Mutations in a helical minibinder directed at LC3C

A loop phenylalanine, flanked by lysines, marked one side of the site on microtubule associated protein 1 light chain 3 gamma (LC3C), a protein involved in autophagy. From there the site ran across a hydrophobic strand to a helix bearing an arginine. The binder was a 64-residue design with two helices. All structures were modeled, so every effect on binding described here is a prediction and not a measurement.

Target sequence: MQTLHSSQSARPFKLRKSFATRLEEVAGIRAKFPTKVPVIVERYQKEKYLPLLDKTKFLVPQELTMTQFITIIRSRMALNATQAFYLLVNNKSLASMTLTLAEVYRDYKDEDGFVYMTYASQEMFGCFVPPPQGNVMECLLRT

Starting design: QNKKELLKILMKAADQWELWQELMERLKKAEKGEISEEERKRVEKRLKKVEKEMRAAEKALKSQ

The two are predicted to dock like this:
Amino acid sequence: MQTLHSSQSARPFKLRKSFATRLEEVAGIRAKFPTKVPVIVERYQKEKYLPLLDKTKFLVPQELTMTQFITIIRSRMALNATQAFYLLVNNKSLASMTLTLAEVYRDYKDEDGFVYMTYASQEMFGCFVPPPQGNVMECLLRT
Amino acid sequence: QNKKELLKILMKAADQWELWQELMERLKKAEKGEISEEERKRVEKRLKKVEKEMRAAEKALKSQ
Repeated sequence: MQTLHSSQSARPFKLRKSFATRLEEVAGIRAKFPTKVPVIVERYQKEKYLPLLDKTKFLVPQELTMTQFITIIRSRMALNATQAFYLLVNNKSLASMTLTLAEVYRDYKDEDGFVYMTYASQEMFGCFVPPPQGNVMECLLRT
Repeated sequence: QNKKELLKILMKAADQWELWQELMERLKKAEKGEISEEERKRVEKRLKKVEKEMRAAEKALKSQ
């Protein structure tokens, strides 16, 4: 079993930082950069194939679409076009990958103000589960 | 396409946010009297520079 200790702990971000701390971090950055969305991107804890990202916290322009964001994250991981990549936002599939981060922030932000995303190489409900009413499974690999 | 440029901008913004947060934590220490006035001024100057760079990166992203 190989563990990477560089940028992510074994514990989820919410367990590493108190609610008060998380709220304060979001309030601070949003006051200064109101057109950017604070995002937490974490690997599904049972994921076997996709690499860890070297960063967990991202400050994303609100005009970026989820399609663009996922493409950027895949590029950081050096994934080829055939490698599956599924993303949940706030533990839910998005209604459409054409949503902007502004729309995702409005509708999916956590009570602490972060938008939480979890990625995996397969559906978190099973490999054969049809996509929910979002298009997250269609982000790059369902075509 | 500008995917490569968007990646650079996004990753730089993440690094800049981390630096920004570290500087803000040092300013919190200044509120408690834990750093010198000279260090406080230096931190504020670095904060202004980092924030300017973060706004410039955002502007560059929007122009693509």

Each step was compared with the working design, the best sequence found up to that point.

Step 1 introduced L7Y and W17K, and the predicted consequence was greatly weakened binding. In the binder's first helix, L7 had rested on target I72, while W17 had lain against target I29, P38, K57, F58, L59 and F114. The variant could not be placed reliably. Putting a charge into that largely hydrophobic pocket was a likely cause, although the tyrosine may have contributed.

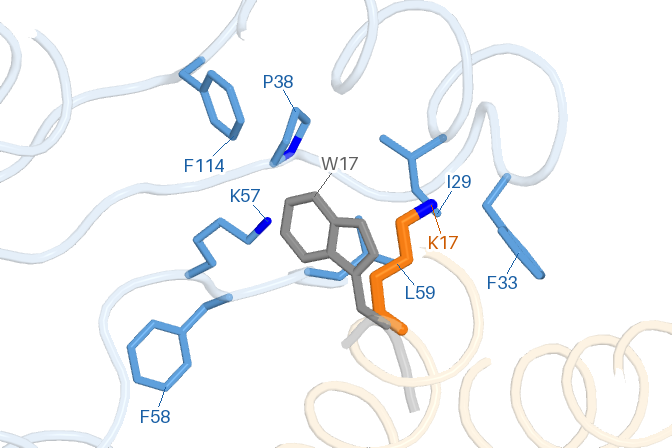
W17K, overlaid on the earlier pose, with the old side chain in gray, the new one in orange and target residues including I29, F58 and L59 in blue. Here and below, any dashes link polar atoms that lie close in one sampled model; the description keeps to bonds found in a majority of the models.

In step 2, modeled binding after K28H and E51D was reduced. Binder K28 had formed a salt bridge with target E24, and E51, in the second helix, had paired with target K32 and touched F33. No dependable pose emerged. Histidine is mostly uncharged and aspartate is shorter than glutamate, so either ion pair could have suffered.

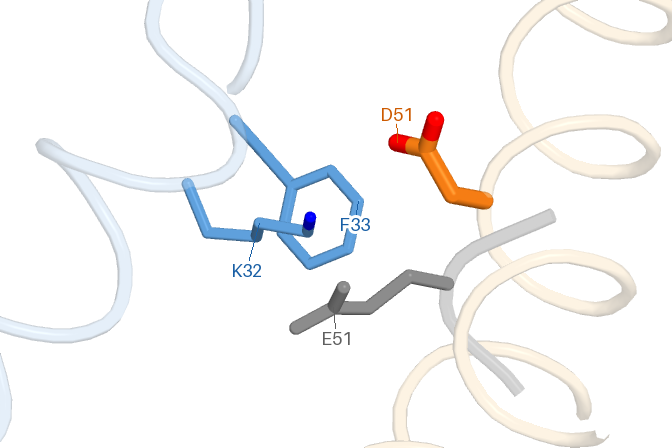
E51D beside target K32 and F33.

In step 3, W17F and Q21D made for a much better predicted binder. F17 kept the contacts with target I29, K57, F58 and L59 but no longer reached P38 or F114. Q21 had hydrogen-bonded to target E25 and K57, whereas D21 formed a salt bridge with K57, despite the like charge of E25 nearby. Binder L10 also shifted from target F58, V60 and F69 toward P61 and L64, and D15 gained a salt bridge with target R76. The smaller ring and new charge may together have seated the helix better. Both mutations entered the working design.

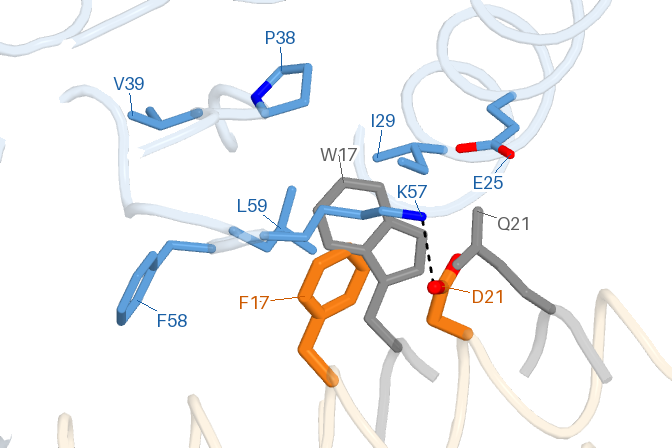
W17F and Q21D among target E25, I29, K57, F58 and L59.

Step 4 combined D15Q, F17Y and E18K, with a large loss of predicted binding as the consequence. Binder D15 had paired with target K55 and R76, and E18 with K55. The mutations removed both acids, put a positive charge near those basic residues and added a hydroxyl to the ring in the hydrophobic pocket. With no trustworthy pose, these possible causes could not be separated.

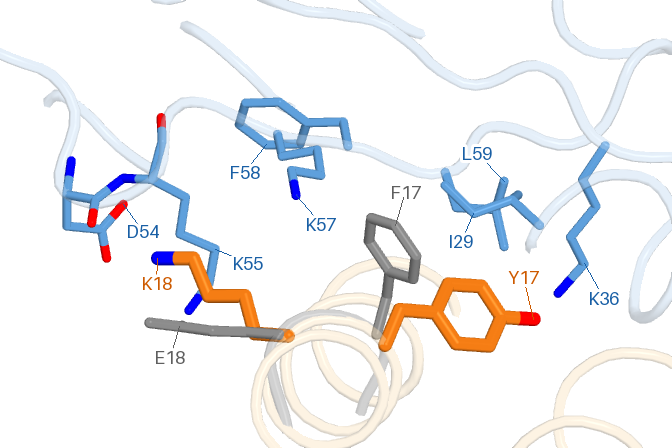
F17Y and E18K, overlaid on the earlier pose, near target I29, K55, F58 and L59.

Computed binding after L10M and F17W, in step 5, was sharply reduced. Binder L10 had sat against target P61, L64 and I72, and F17 in the pocket by target F58. The model settled on no convincing complex. Tryptophan had been accommodated in the starting design, so it may have suited the new arrangement less well, or flexible methionine may have replaced leucine poorly.

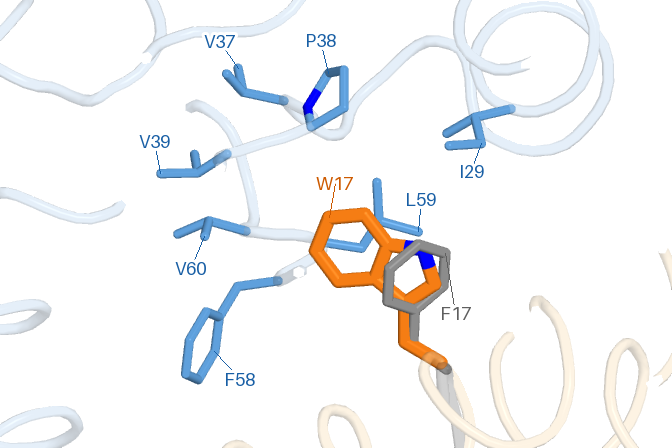
F17W, overlaid on the earlier pose, among target I29, P38, F58 and L59.

In step 6, L10A and E18V gave a worse predicted binder. A10 retained target I72 but lost P61 and L64. V18 still touched target K55 but could not form the glutamate's salt bridge. Reduced hydrophobic burial and a missing ion pair were both plausible explanations.

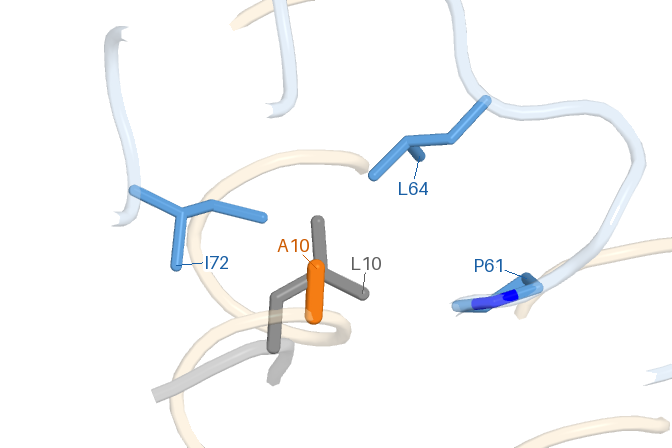
L10A facing target P61, L64 and I72.

Step 7 paired I35A with E58D, and the modeled consequence was strengthened binding. Binder position 35, in the connecting loop, had no persistent target contact before or after. In the second helix, E58 had hydrogen-bonded to target T35 and leaned on K36, while the shorter D58 formed a salt bridge with K36. That pairing was the more direct explanation, though an indirect effect of the loop remained possible. Both mutations were carried forward.

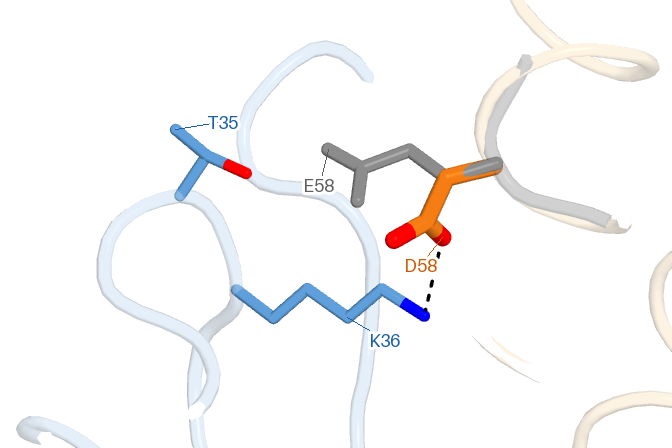
E58D next to target T35 and K36.

Predicted binding after M11L and D15L, in step 8, was essentially unchanged. Binder L11 kept the methionine's contacts with target S75 and R76 and added I72. L15 gave up the salt bridges with target K55 and R76, but binder E18 switched its own from K55 to R76, perhaps compensating. Neither mutation was retained.

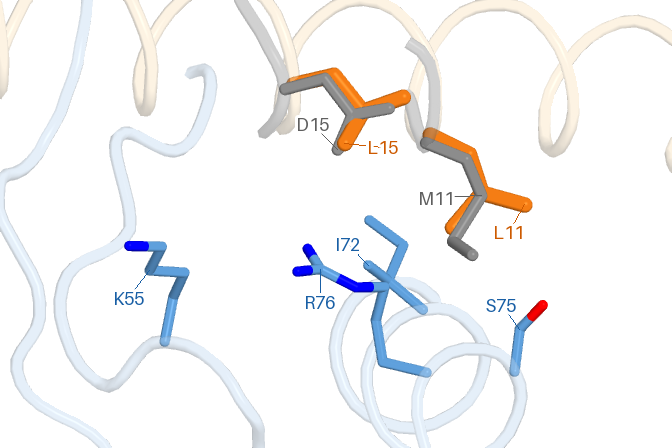
M11L and D15L near target K55, I72, S75 and R76.

In step 9, L7T, D15Q and F17E produced a far worse binder in the model. Binder L7 had covered target T71, I72 and S75, but T7 reached only T71. Q15 made no lasting contact, and E18 again turned to target R76. E17 paired with target K36 and hydrogen-bonded to the L59 backbone, but lost I29, K57 and F58. These polar interactions apparently did not repay the lost hydrophobic packing.

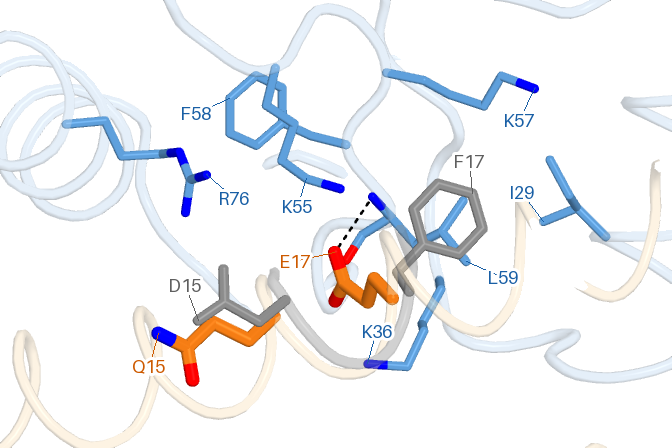
F17E and D15Q with target I29, K36, K55, F58, L59 and R76.

Step 10 made K28H and M54W, and the expected consequence was much weaker binding. Binder K28 now only grazed target E24 and E25, whereas M54 lay against target F33. The variant's position on the target was unresolved. Tryptophan may have been too bulky beside F33, although K28H had also been present in the loss at step 2.

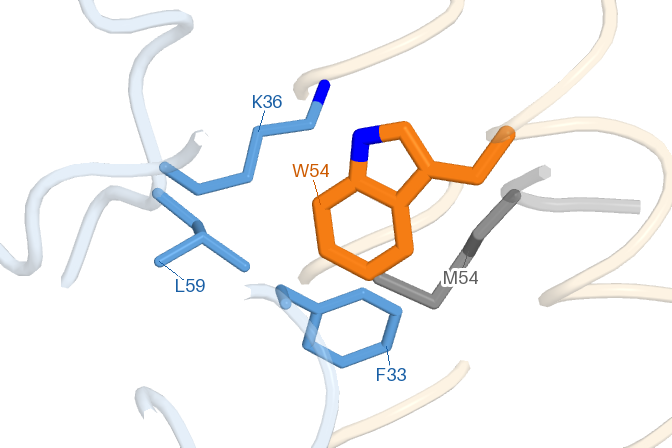
M54W near target F33, K36 and L59.

In step 11, computed binding after L7Y and D58Q was reduced. Binder Y7 touched target I72 and S75 but not T71. Q58 hydrogen-bonded to target T35 and E63 and contacted K36 and P61, yet lacked the salt bridge with K36. The charge may have been worth more than the added contacts, or tyrosine may have fitted less well than leucine.

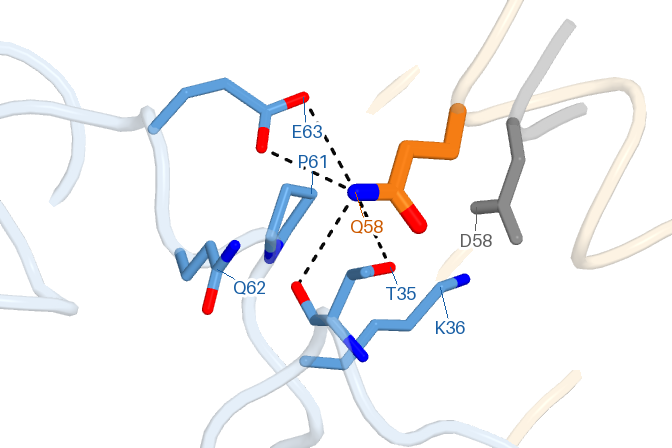
D58Q among target T35, K36, P61 and E63.

In step 12, E5K and D15S left the design about as good a predicted binder as before. Binder position 5 stayed clear of the target with either charge. S15 lost the salt bridges with target K55 and R76, and binder E18 once more took over R76. As in step 8, the aspartate appeared dispensable. The working design was kept unaltered.

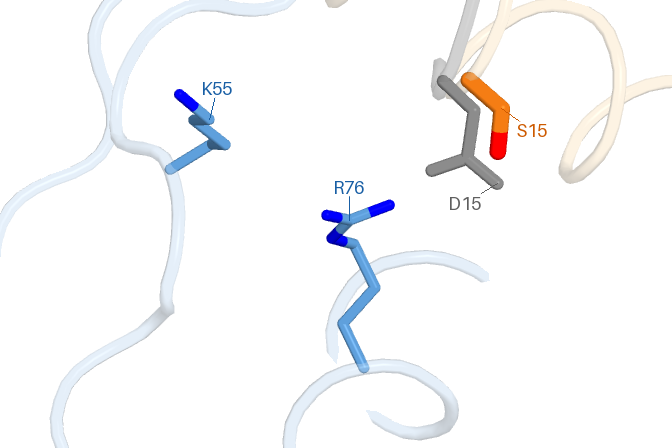
D15S opposite target K55 and R76.

Step 13 brought together M11N, D15E and W20D, and predicted binding weakened greatly as a result. Binder M11 had rested on target S75 and R76, D15 had paired with K55 and R76, and W20 had covered I29, K32 and F33. No credible pose was obtained. D15E preserved the charge, so suspicion fell mainly on the two large nonpolar side chains exchanged for small polar ones.

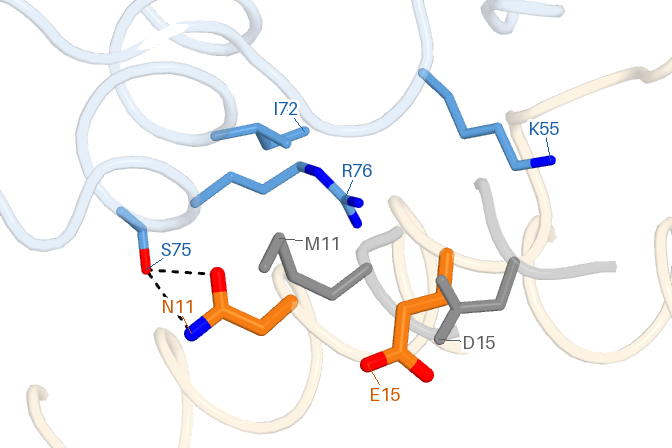
M11N and D15E near target K55, I72, S75 and R76.

Modeled binding after M11R and F17L, in step 14, fell steeply. The binding geometry was left uncertain. Arginine at binder position 11 would have brought a positive charge toward target R76, where methionine had packed. Leucine at 17 remained hydrophobic but lacked the flat ring that had lain against target I29, K57, F58 and L59. Either could have been responsible.

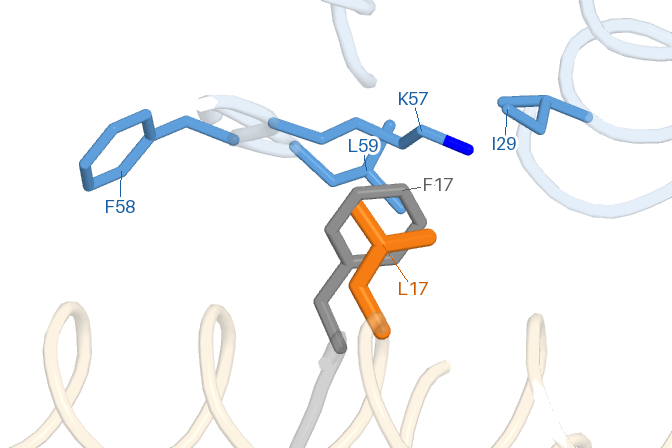
F17L among target I29, K57, F58 and L59.

In step 15, L7H, D15Q and M54S made for a much poorer predicted binder, which could not be positioned with confidence. The mutations removed leucine from target T71, I72 and S75, aspartate from K55 and R76, and methionine from F33. Since the aspartate had been replaceable earlier, the loss of hydrophobic cover at both ends of the site seemed the likelier cause.

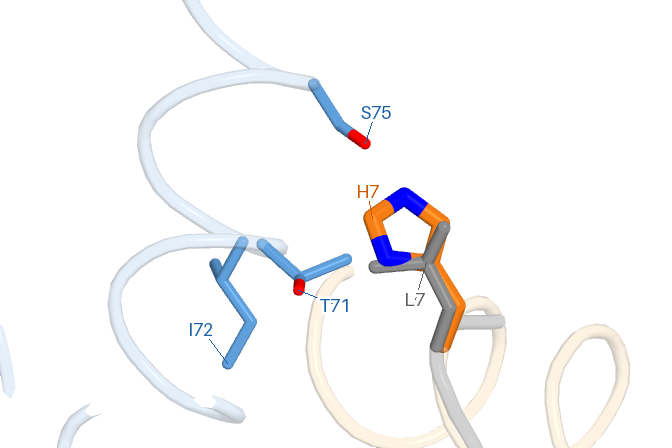
L7H, overlaid on the earlier pose, by target T71, I72 and S75.

Step 16 introduced L6E and F17K, with severely weakened binding as the computed consequence. Binder L6 had only brushed target Q68, whereas F17 had occupied the pocket formed by target I29, K57, F58 and L59. As with lysine at this position in step 1, no reliable complex resulted. The cost of burying a charge there was the more probable explanation.

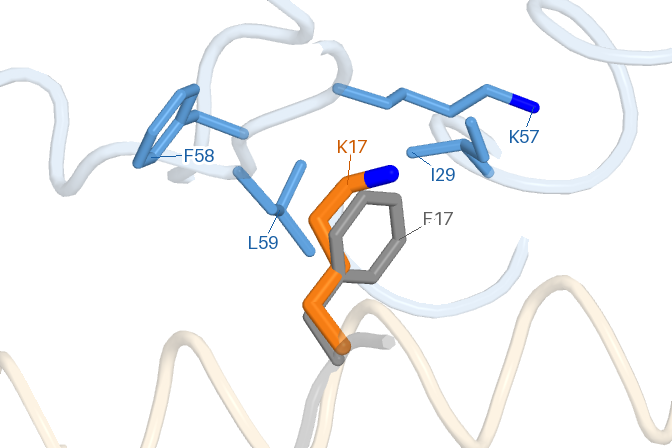
F17K, overlaid on the earlier pose, among target I29, K57, F58 and L59.

In step 17, predicted binding after L7F, L10Y and D21E was greatly reduced. Binder F7 kept target T71 and I72 but lost S75, and Y10 kept P61 and I72 but lost L64. E21 preserved the salt bridge with target K57. The two rings may have fitted this surface less closely than leucines, but the modest contact changes did not explain the size of the loss.

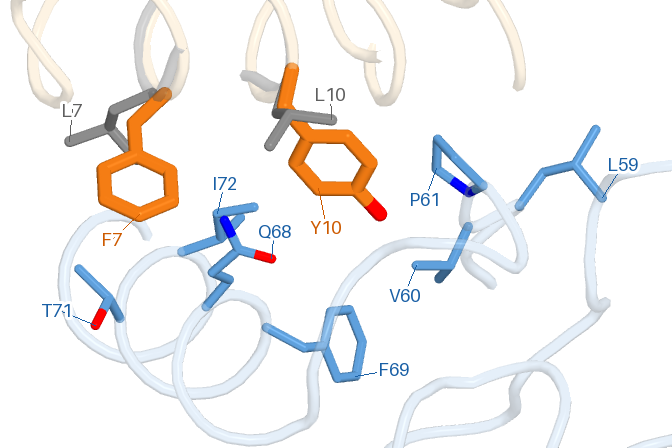
L10Y and L7F against target P61, F69, T71 and I72.

In step 18, L6M, A14Q and D15E yielded a better predicted binder. Binder A14 had touched target K55 and F58. Q14 stayed against F58 and hydrogen-bonded to the backbone of target K57 and L59, as an amide can along an exposed strand edge. M6, like the leucine, only skimmed target Q68. E15 lost the aspartate's salt bridges, and binder E18 moved its ion pair from target K55 to R76. The backbone hydrogen bonds were the most plausible source of the gain, although A14Q was not tested alone. All three mutations were adopted.

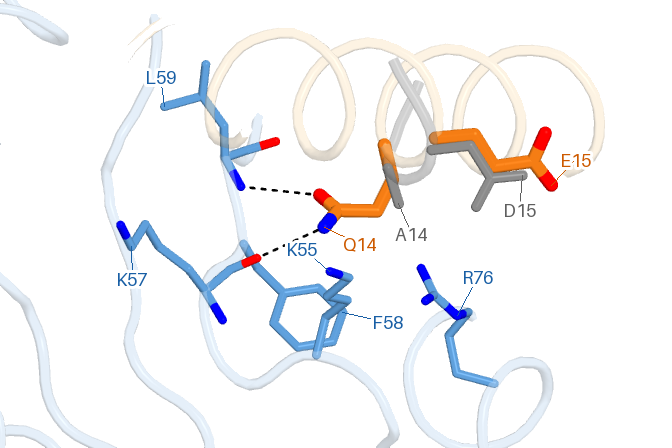
A14Q and D15E beside target K55, K57, F58, L59 and R76.

This variant was the best overall. It carried L6M, A14Q, D15E, W17F, Q21D, I35A and E58D, had a confidently modeled interface and was predicted to bind far better than the starting design.

Final design: QNKKEMLKILMKAQEQFELWDELMERLKKAEKGEASEEERKRVEKRLKKVEKEMRAADKALKSQ

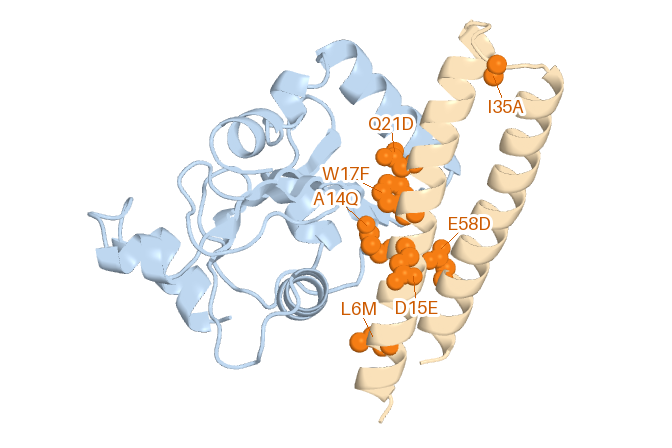
The whole final complex, with the target in pale blue, the binder in pale orange and side chains that differ from the start as orange spheres.

Because mutations always came in groups, the preferences at individual positions remained inferences. The predictions favored a hydrophobic face on the binder's first helix, centered on F17 against target I29, K57, F58 and L59. Binder L7, L10 and M11 covered the surface around target I72, with leucine apparently acceptable at 11, while W20 and the second helix's M54 flanked target F33. Glutamine at binder position 14 supplied hydrogen bonds to the target strand's backbone.

Around this core, the predictions favored acids facing the target's basic residues: binder E18 with R76, D21 with K57, E25 with K17, E51 with K32 and D58 with K36. Binder position 15 tolerated varied side chains when E18 was available to pair with R76. The models argued against charge at binder position 17, bulky rings at 7, 10 or 54, small or polar replacements for the hydrophobic contacts, and positive charges facing target K55 or R76.